The target is Kelch like family member 6.

Target sequence: MLMAGQRGIWTMGDMVEKSLEEPLAPPTDEPSQKTGDLVEILNEDKAKFDDTGLSLILQNGLETLRVENALTDVILCVDIQEFSCHRVVLAAASNYFRAMFCNDLKEKYEKRIIIKGVDAETMHTLLDYTYTSKALITKQNVQRVLEAANLFQVSC

Starting minibinder: SELEELEREFAQAMSLYKFGERLYDVLEKQYEAVLAKVEAEGGASEEDEKDIREYEENLERLDRFFERMEAKFKAMMAEIAKLAQ

Co-folded model of the target and the binder:
């Protein structure tokens, strides 16, 4: 019946533009072409190389390390289940973990961290999302996944 | 500063909002697939009817989440404007 319409969707750009009203440099430069992003000729002897695929390669490598339990340095304990992870990955993807690991609190050095407010299945889904950009979403888990993303302040 | 903290809070809320939009899109596609299956089969089984109700309930809950977040953005923008003078 309802809901199927286009909604007025807020974006960070919309908010900033309305607050600051700063029409900066004219949006005339169009280097969005893939060729322009990968190689930029600076002069006869120099070119700038920008490998836009490297981030995916790094992400895949971090997931492989997680699966192999290599270089992991923290265990998240949720109920009776344990998840071996990398502090740097968690802190990069989540302001919750960034605050936990990058301040002067004792949790910064603890190997095992008890996590409350989320069930183990949902934590598993969020960790998979964090490491692979993929999450298995169902009508049964969608609300819990959203709630957990809010709790952990997951960054996109 | 207080302004910088509020701007970071706004950015985090926008990130969550966008995540919610992606969840909505996934769930809506699953819902539409069930509706298409029911149409192709000429009717809904009892299990299909339960699935449809669950999808509709979850999509409605996401709509309420979006409404709450939009109200939050409006309040935060007003506060940011006051702090920025």
């Amino acid at each position: 019946m309802l809901m199927a319409g286009q909604r007025g969707i807020w974006t960070m750009g919309d908010m900033v533009e309305k607050s600051l009203e700063e029409p900066l440099a004219p949006p005339t430069d169009e280097p969005s072409q893939k060729t322009g992003d990968l190689v930029e000729i600076l002069n006869e002897d120099k070119a700038k190389f920008d490998d836009t695929g490297l981030s995916l390669i790094l992400q895949n490598g971090l997931e492989t390390l997680r699966v192999e339990n290599a270089l992991t340095d923290v265990i998240l304990c949720v109920d009776i289940q344990e998840f071996s992870c990398h502090r740097v990955v968690l802190a990069a993807a989540s302001n919750y973990f960034r605050a936990m690991f990058c301040n002067d609190l004792k949790e910064k050095y603890e190997k095992r961290i008890i996590i409350k407010g989320v069930d183990a299945e949902t934590m598993h889904t969020l960790l998979d999302y964090t490491y692979t950009s993929k999450a298995l979403i169902t009508k049964q888990n969608v609300q819990r996944v959203l709630e957990a993303a809010n709790l952990f302040q997951v960054s996109c | 500063s207080e302004l910088e903290e509020l701007e970071r809070e706004f950015a985090q809320a926008m990130s969550l909002y966008k995540f919610g939009e992606r969840l909505y899109d996934v769930l809506e596609k699953q819902y539409e697939a069930v509706l298409a299956k029911v149409e192709a089969e000429g009717g809904a089984s009892e299990e299909d009817e339960k699935d449809i109700r669950e999808y509709e309930e979850n999509l409605e809950r996401l709509d309420r989440f979006f409404e709450r977040m939009e109200a939050k953005f409006k309040a935060m923008m007003a506060e940011i404007a006051k702090l920025a003078q």

Every structure and binding effect described here is a computed prediction, and none has been measured.

## Variant 1

The binder receives p.Gln12Arg, p.Leu16Ile, p.Gln30Lys and p.Arg61Trp. Its Gln12 hydrogen-bonds to target Asn95 and the Gln153 and Val154 backbone, and its Gln30 to the target Ile137 backbone. Leu16 touches target Leu146, Ala149 and Asn150, and Arg61 touches target Gln143.

The predicted verdict is detrimental, so the starting sequence remains the working design. Arg12 finds other backbone partners, but the binder shifts and Lys30 loses the Ile137 bond, a plausible part of the cost.

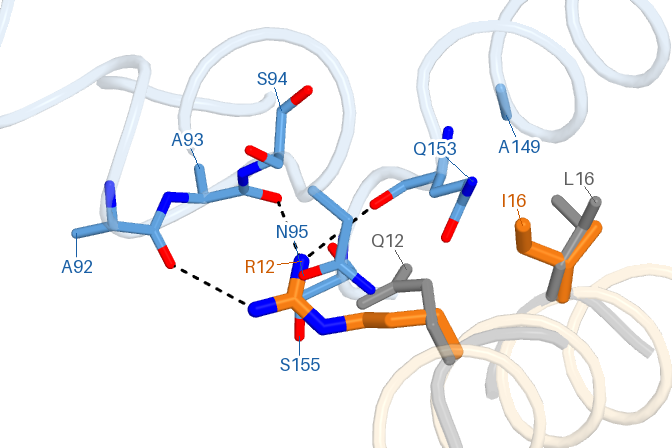
Replacements p.Gln12Arg and p.Leu16Ile (old side chains gray, new orange) near target Asn95, Ala149 and Gln153 (blue), with the old binder overlaid on the new pose. Throughout, dashed lines are the polar contacts of just the one model drawn; only those that persist from model to model count as bonds in the text.

## Variant 2

The replacements are p.Tyr17Gly, p.Phe19Ile and p.Phe65His. Phe19 rests against target Tyr129, Val145 and Ala149, and Phe65 against target Leu146, while Tyr17 has no lasting contact.

Applied to the working design, they are predicted to strongly disfavor binding and are dropped. Ile19 loses target Tyr129 and Val145. It probably fills this hydrophobic patch poorly, and glycine may also destabilize the first helix.

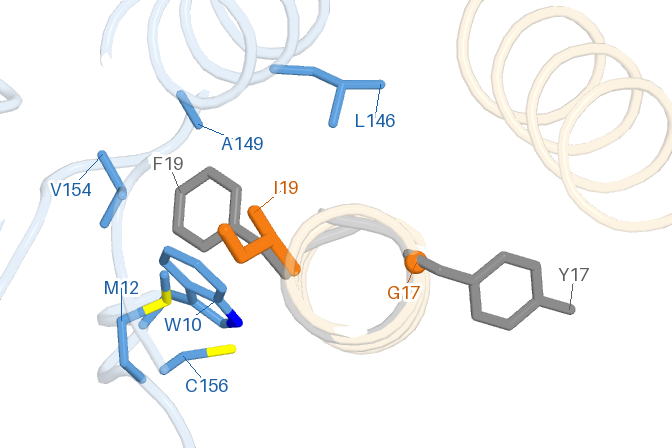
Replacements p.Phe19Ile and p.Tyr17Gly with target Ala149, Val154 and Cys156, the old binder overlaid on the new pose.

## Variant 3

This variant combines p.Asn58Glu, p.Phe65Tyr, p.Phe73Leu and p.Lys74Arg in the second helix. Asn58 hydrogen-bonds to target Lys139 and Gln143 and touches Val142. Phe65 meets target Leu146, while Phe73 and Lys74 lack regular partners.

This binder is predicted to hold the target more tightly and becomes the working design. Glu58 lies against target Lys139 and Val142, Tyr65 bonds to target Asn150, and Leu73 reaches target Met12. A negative charge may suit the nearby lysine, but no single replacement can take the credit.

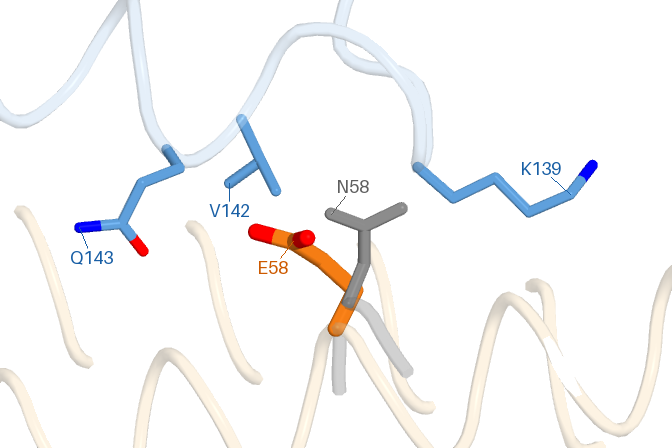
Replacement p.Asn58Glu with target Lys139, Val142 and Gln143.

## Variant 4

Next come p.Met14Phe, p.Phe19Tyr, p.Arg22Met and p.Leu73Phe. Met14 touches target Val16, Arg22 grazes target Cys156, and Leu73 meets target Met12. Phe19 sits among target Tyr129, Leu146, Ala149 and Cys156.

The computed effect is detrimental, and the set is discarded. Phe14 and Phe73 both reach target Met15 as the binder moves and Leu62 leaves target Val142. The added bulk, or Tyr19's hydroxyl in nonpolar surroundings, may disturb the fit.

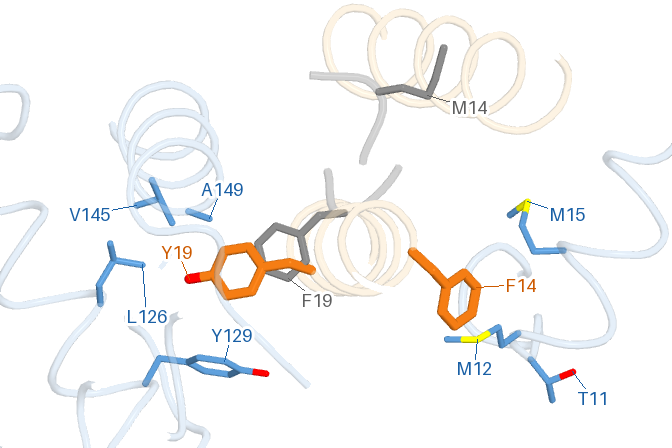
Replacements p.Phe19Tyr and p.Met14Phe with target Met12, Met15, Tyr129 and Val145.

## Variant 5

Here the binder carries p.Ala11Lys, p.Lys18Arg, p.Asp63Glu and p.Leu73Met. Ala11 and Lys18 make no stable contact, Asp63 brushes target Ala4, and Leu73 touches target Met12.

In the working design, these changes are expected to disfavor binding and are not kept. Arg18 gains a salt bridge to target Glu17, but Met73 loses target Met12. Exposed salt bridges often contribute little, so this one may not repay the lost packing.

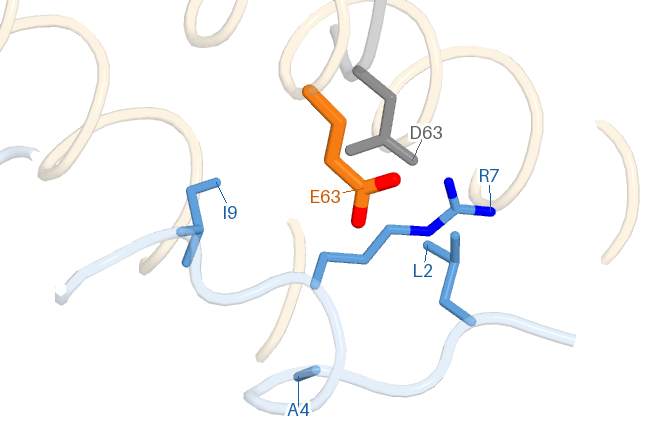
Replacement p.Asp63Glu with target Leu2, Ala4 and Arg7.

## Variant 6

The replacements are p.Gln12Asn, p.Ser15Tyr and p.Arg74Gln. Gln12 bonds to the target backbone at Gln153 and Val154, and Ser15 does so at Cys156. Arg74 has no regular partner.

Modelled binding is looser, so the working design stands. Asn12 keeps only the Val154 bond, while Tyr15 trades its backbone bond for one to target Tyr129. A shorter amide and a much larger ring may fit this target loop less well.

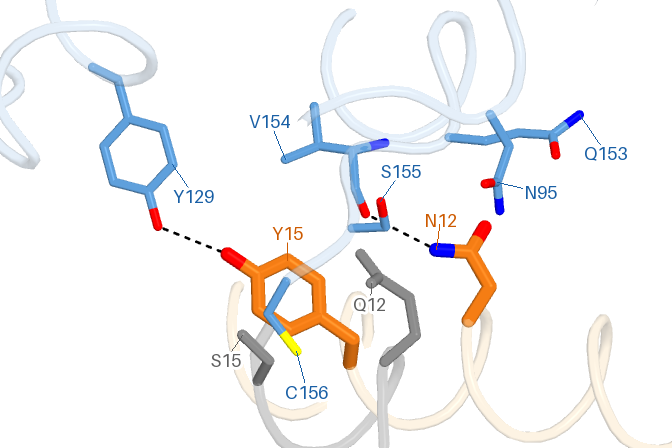
Replacements p.Gln12Asn and p.Ser15Tyr with target Tyr129, Gln153, Val154 and Cys156.

## Variant 7

This variant introduces p.Gln12Ser, p.Leu16Ile and p.Glu58Leu. Gln12 bonds to target Gln153 and Val154; Leu16 touches target Ala149, Asn150 and Gln153; Glu58 meets target Lys139 and Val142.

The prediction comes out detrimental, and nothing is retained. Ser12 preserves the backbone bonds, but the binder shifts and Phe19, Val26 and Leu27 each lose packing. Isoleucine's branching near the helix backbone could be responsible, as could the missing charge beside target Lys139.

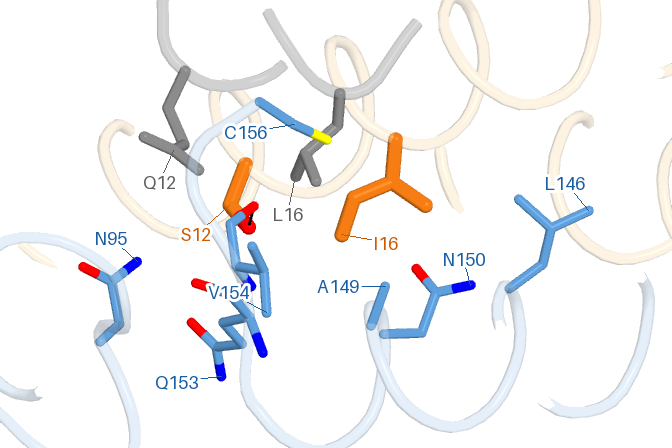
Replacements p.Leu16Ile and p.Gln12Ser with target Ala149, Asn150, Gln153 and Val154.

## Variant 8

The binder takes p.Lys18His, p.Glu21Trp and p.Tyr55Glu. Of the old residues, only Tyr55 has a consistent contact, with target Lys139.

Added to the working design, the set is predicted to disfavor binding sharply and is dropped. Glu55 forms a salt bridge with target Lys139, yet the binder moves and Gln12 loses its backbone bonds. A new charge pair at one end may come at the expense of the fit at the other.

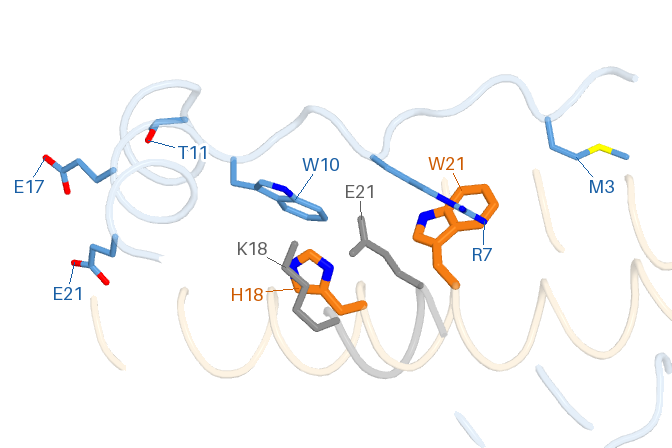
Replacements p.Glu21Trp and p.Lys18His with target Arg7, Trp10 and Glu17.

## Variant 9

Now p.Leu27Glu accompanies p.Glu32Asp and p.Phe66Tyr. Leu27 nestles against target Thr138, Lys139 and Val142, whereas Glu32 and Phe66 have no lasting contacts.

This binder is expected to bind far more loosely and is set aside. Glu27 bonds to the target Lys139 backbone, but Val26 and Gln30 both let go of target Ile137. Burying a charge where leucine sat is the likely penalty.

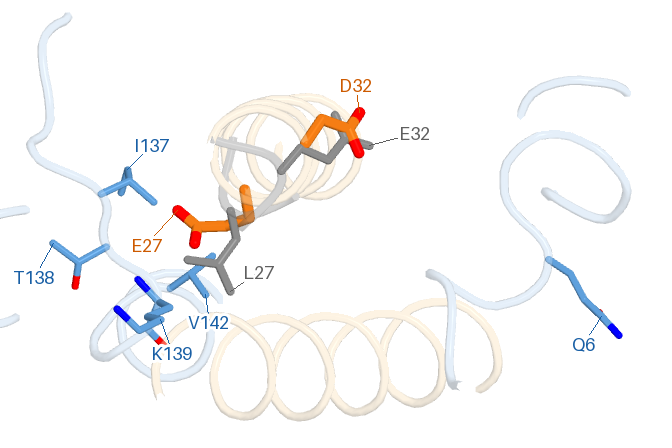
Replacements p.Leu27Glu and p.Glu32Asp with target Ile137, Lys139 and Val142.

## Variant 10

The replacements are p.Glu21Arg, p.Glu32Lys, p.Glu56Arg and p.Arg61Lys. None of these glutamates consistently engages the target, and Arg61 only skims target Gln143.

The modelled verdict is inconsequential, leaving the working design unchanged. Lys61 settles against target Gln143. The reversed charges still have no regular partners, which probably explains the tolerance.

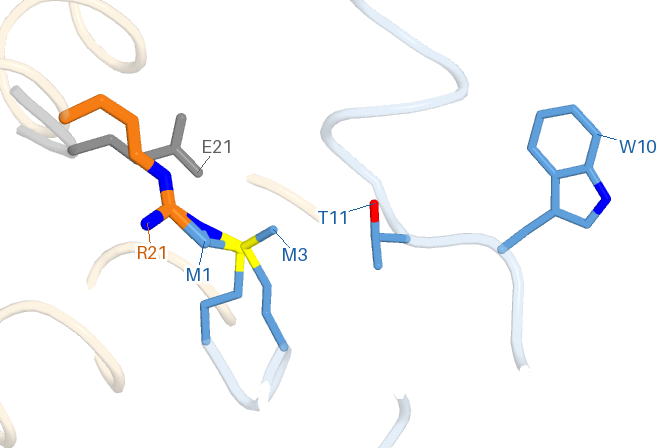
Replacement p.Glu21Arg with target Met3, Trp10 and Thr11.

## Variant 11

This variant joins p.Tyr24Leu, p.Leu27Pro, p.Glu58Lys and p.Tyr65Phe. Tyr24 grazes target Ala4, Leu27 and Glu58 both touch target Lys139 and Val142, and Tyr65 contacts target Leu146 and Asn150.

Together they are computed to disfavor binding heavily and are discarded. No reliable bound arrangement emerges, so new contacts cannot be read. Proline probably distorts the first helix, and Lys58 may repel target Lys139.

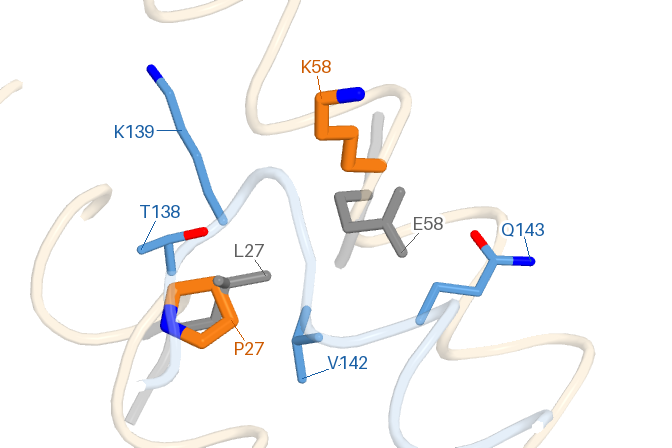
Replacements p.Leu27Pro and p.Glu58Lys with target Thr138, Lys139 and Val142.

## Variant 12

Here the changes are p.Phe10Leu, p.Glu28Arg and p.Arg61Met. The old contacts are all faint: Phe10 with target Val16, Glu28 with target Met3 and Gly5, and Arg61 with target Gln143.

The variant is predicted to bind much like the working design, which stays. Met61 still skims target Gln143, while Leu10 and Arg28 make no stable contact. These side chains seem to contribute little here.

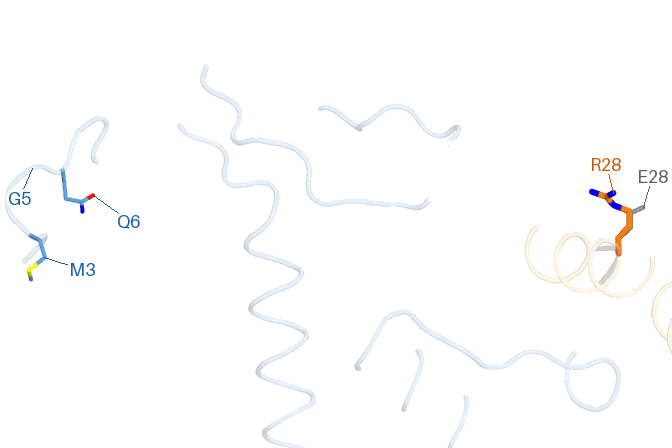
Replacement p.Glu28Arg with target Met3, Gly5 and Gln6.

## Variant 13

The binder receives p.Leu23Phe, p.Leu27Phe, p.Glu28Arg and p.Glu54Tyr. Leu23 touches target Ile137, Val142 and Leu146, and Leu27 touches target Thr138, Lys139 and Val142. Glu28 brushes target Met3 and Gly5, and Glu54 forms a salt bridge with target Lys139.

The predicted verdict is severely detrimental, so the set is dropped. The binder cannot be placed with confidence. Since Arg28 is tolerated in variant 12, crowding by the rings or loss of the salt bridge is the likelier cause.

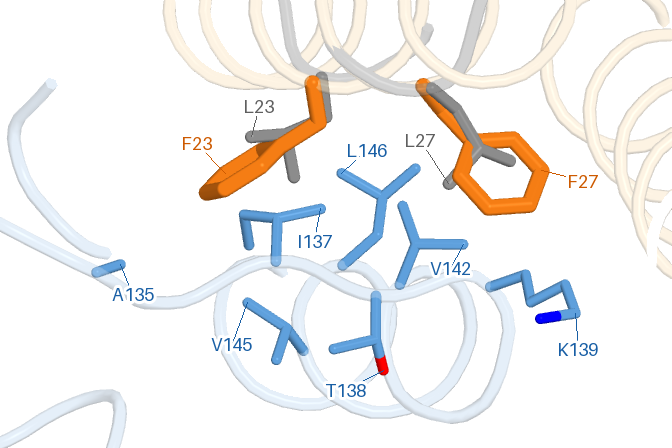
Replacements p.Leu23Phe and p.Leu27Phe with target Ile137, Val142 and Leu146, the variant overlaid on the earlier design's pose.

## Variant 14

The replacements are p.Val26Thr, p.Tyr65Phe and p.Phe66Leu. Val26 touches target Ile137, Tyr65 rests on target Leu146 and bonds to Asn150, and Phe66 has no regular partner.

Applied to the working design, they are predicted to favor binding, and all are carried forward. Thr26 and Phe65 keep their packing, suggesting that the tyrosine's hydrogen bond is dispensable. Phe19 regains target Val145 and Glu58 bonds to target Gln143, but other contacts disappear, so the source of the gain is unclear.

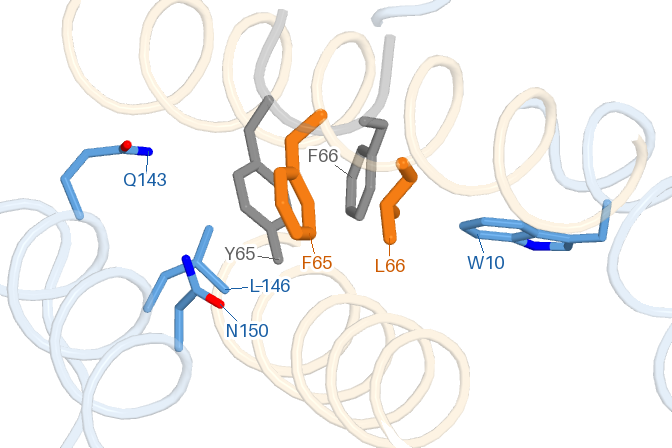
Replacements p.Tyr65Phe and p.Phe66Leu with target Trp10, Leu146 and Asn150.

## Variant 15

This variant carries p.Leu27Ile, p.Glu28Asp and p.Tyr55Pro. Leu27 lies against target Thr138, Lys139 and Val142, Glu28 now forms a salt bridge with target Arg7, and Tyr55 touches target Lys139.

Computed binding is much looser, and the working design stands. There is no dependable complex to inspect. Proline disrupting the second helix is the most plausible cause, though the other replacements may contribute.

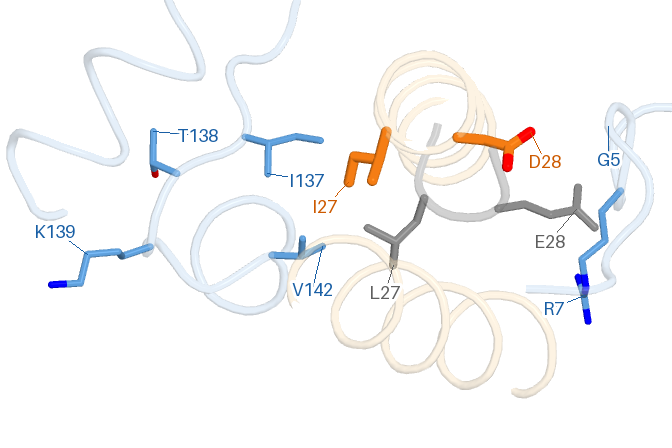
Replacements p.Leu27Ile and p.Glu28Asp with target Arg7, Thr138, Lys139 and Val142.

## Variant 16

The binder takes p.Gln30Met, p.Leu59Ile and p.Asp63Ser. Gln30 bonds to the target Ile137 backbone, Leu59 has no lasting contact, and Asp63 grazes target Leu2.

The expected effect is strongly detrimental, and nothing is kept. The binder shifts, leaving Met30 only brushing target Ile137 and Thr138. Methionine cannot reproduce the amide's hydrogen bond, and its loss here and in variant 1 suggests that the bond anchors the helix.

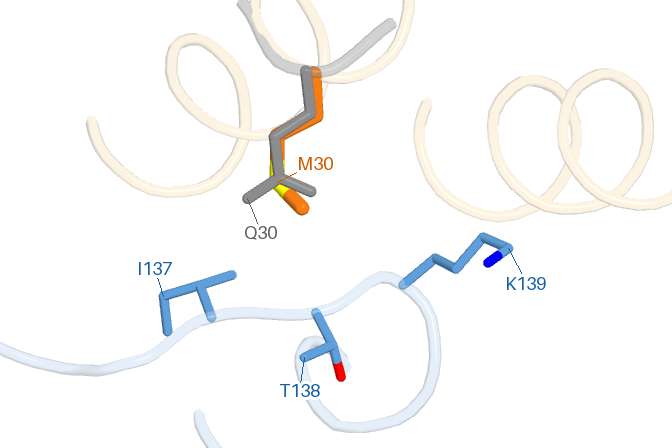
Replacement p.Gln30Met with target Ile137, Thr138 and Lys139.

## The resulting design

Variant 14 is the best overall, with a confidently modelled interface and far better predicted binding than the start. It carries p.Val26Thr, p.Asn58Glu, p.Phe66Leu, p.Phe73Leu and p.Lys74Arg, with position 65 back to phenylalanine.

Final sequence: SELEELEREFAQAMSLYKFGERLYDTLEKQYEAVLAKVEAEGGASEEDEKDIREYEEELERLDRFLERMEAKLRAMMAEIAKLAQ

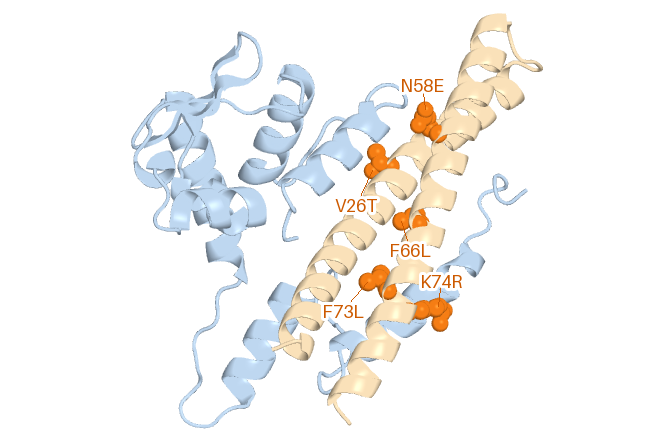
The whole final complex, with the target pale blue, the binder pale orange and side chains that differ from the start as orange spheres.

Because every variant combines replacements, preferences at single positions remain inferences. The predictions favor a hydrophobic center of binder Leu16, Phe19, Leu23 and Leu27, supported by Leu62 and Phe65, covering target Tyr129, Ile137, Val142, Val145, Leu146 and Ala149. At its edges they favor polar binder residues: Gln30 to bond with the target Ile137 backbone, and Gln12 with a small Ser15 beside the target loop that starts at Gln153. Target Lys139 appears best served by binder Tyr55 and the acidic Asp51, Glu54 and Glu58.

The predictions argue against proline or glycine within the binder's helices, bulky rings at 23 and 27, a charge at 27, and giving up the amide at 30. They also give little reason to chase new salt bridges or peripheral contacts that displace the central packing.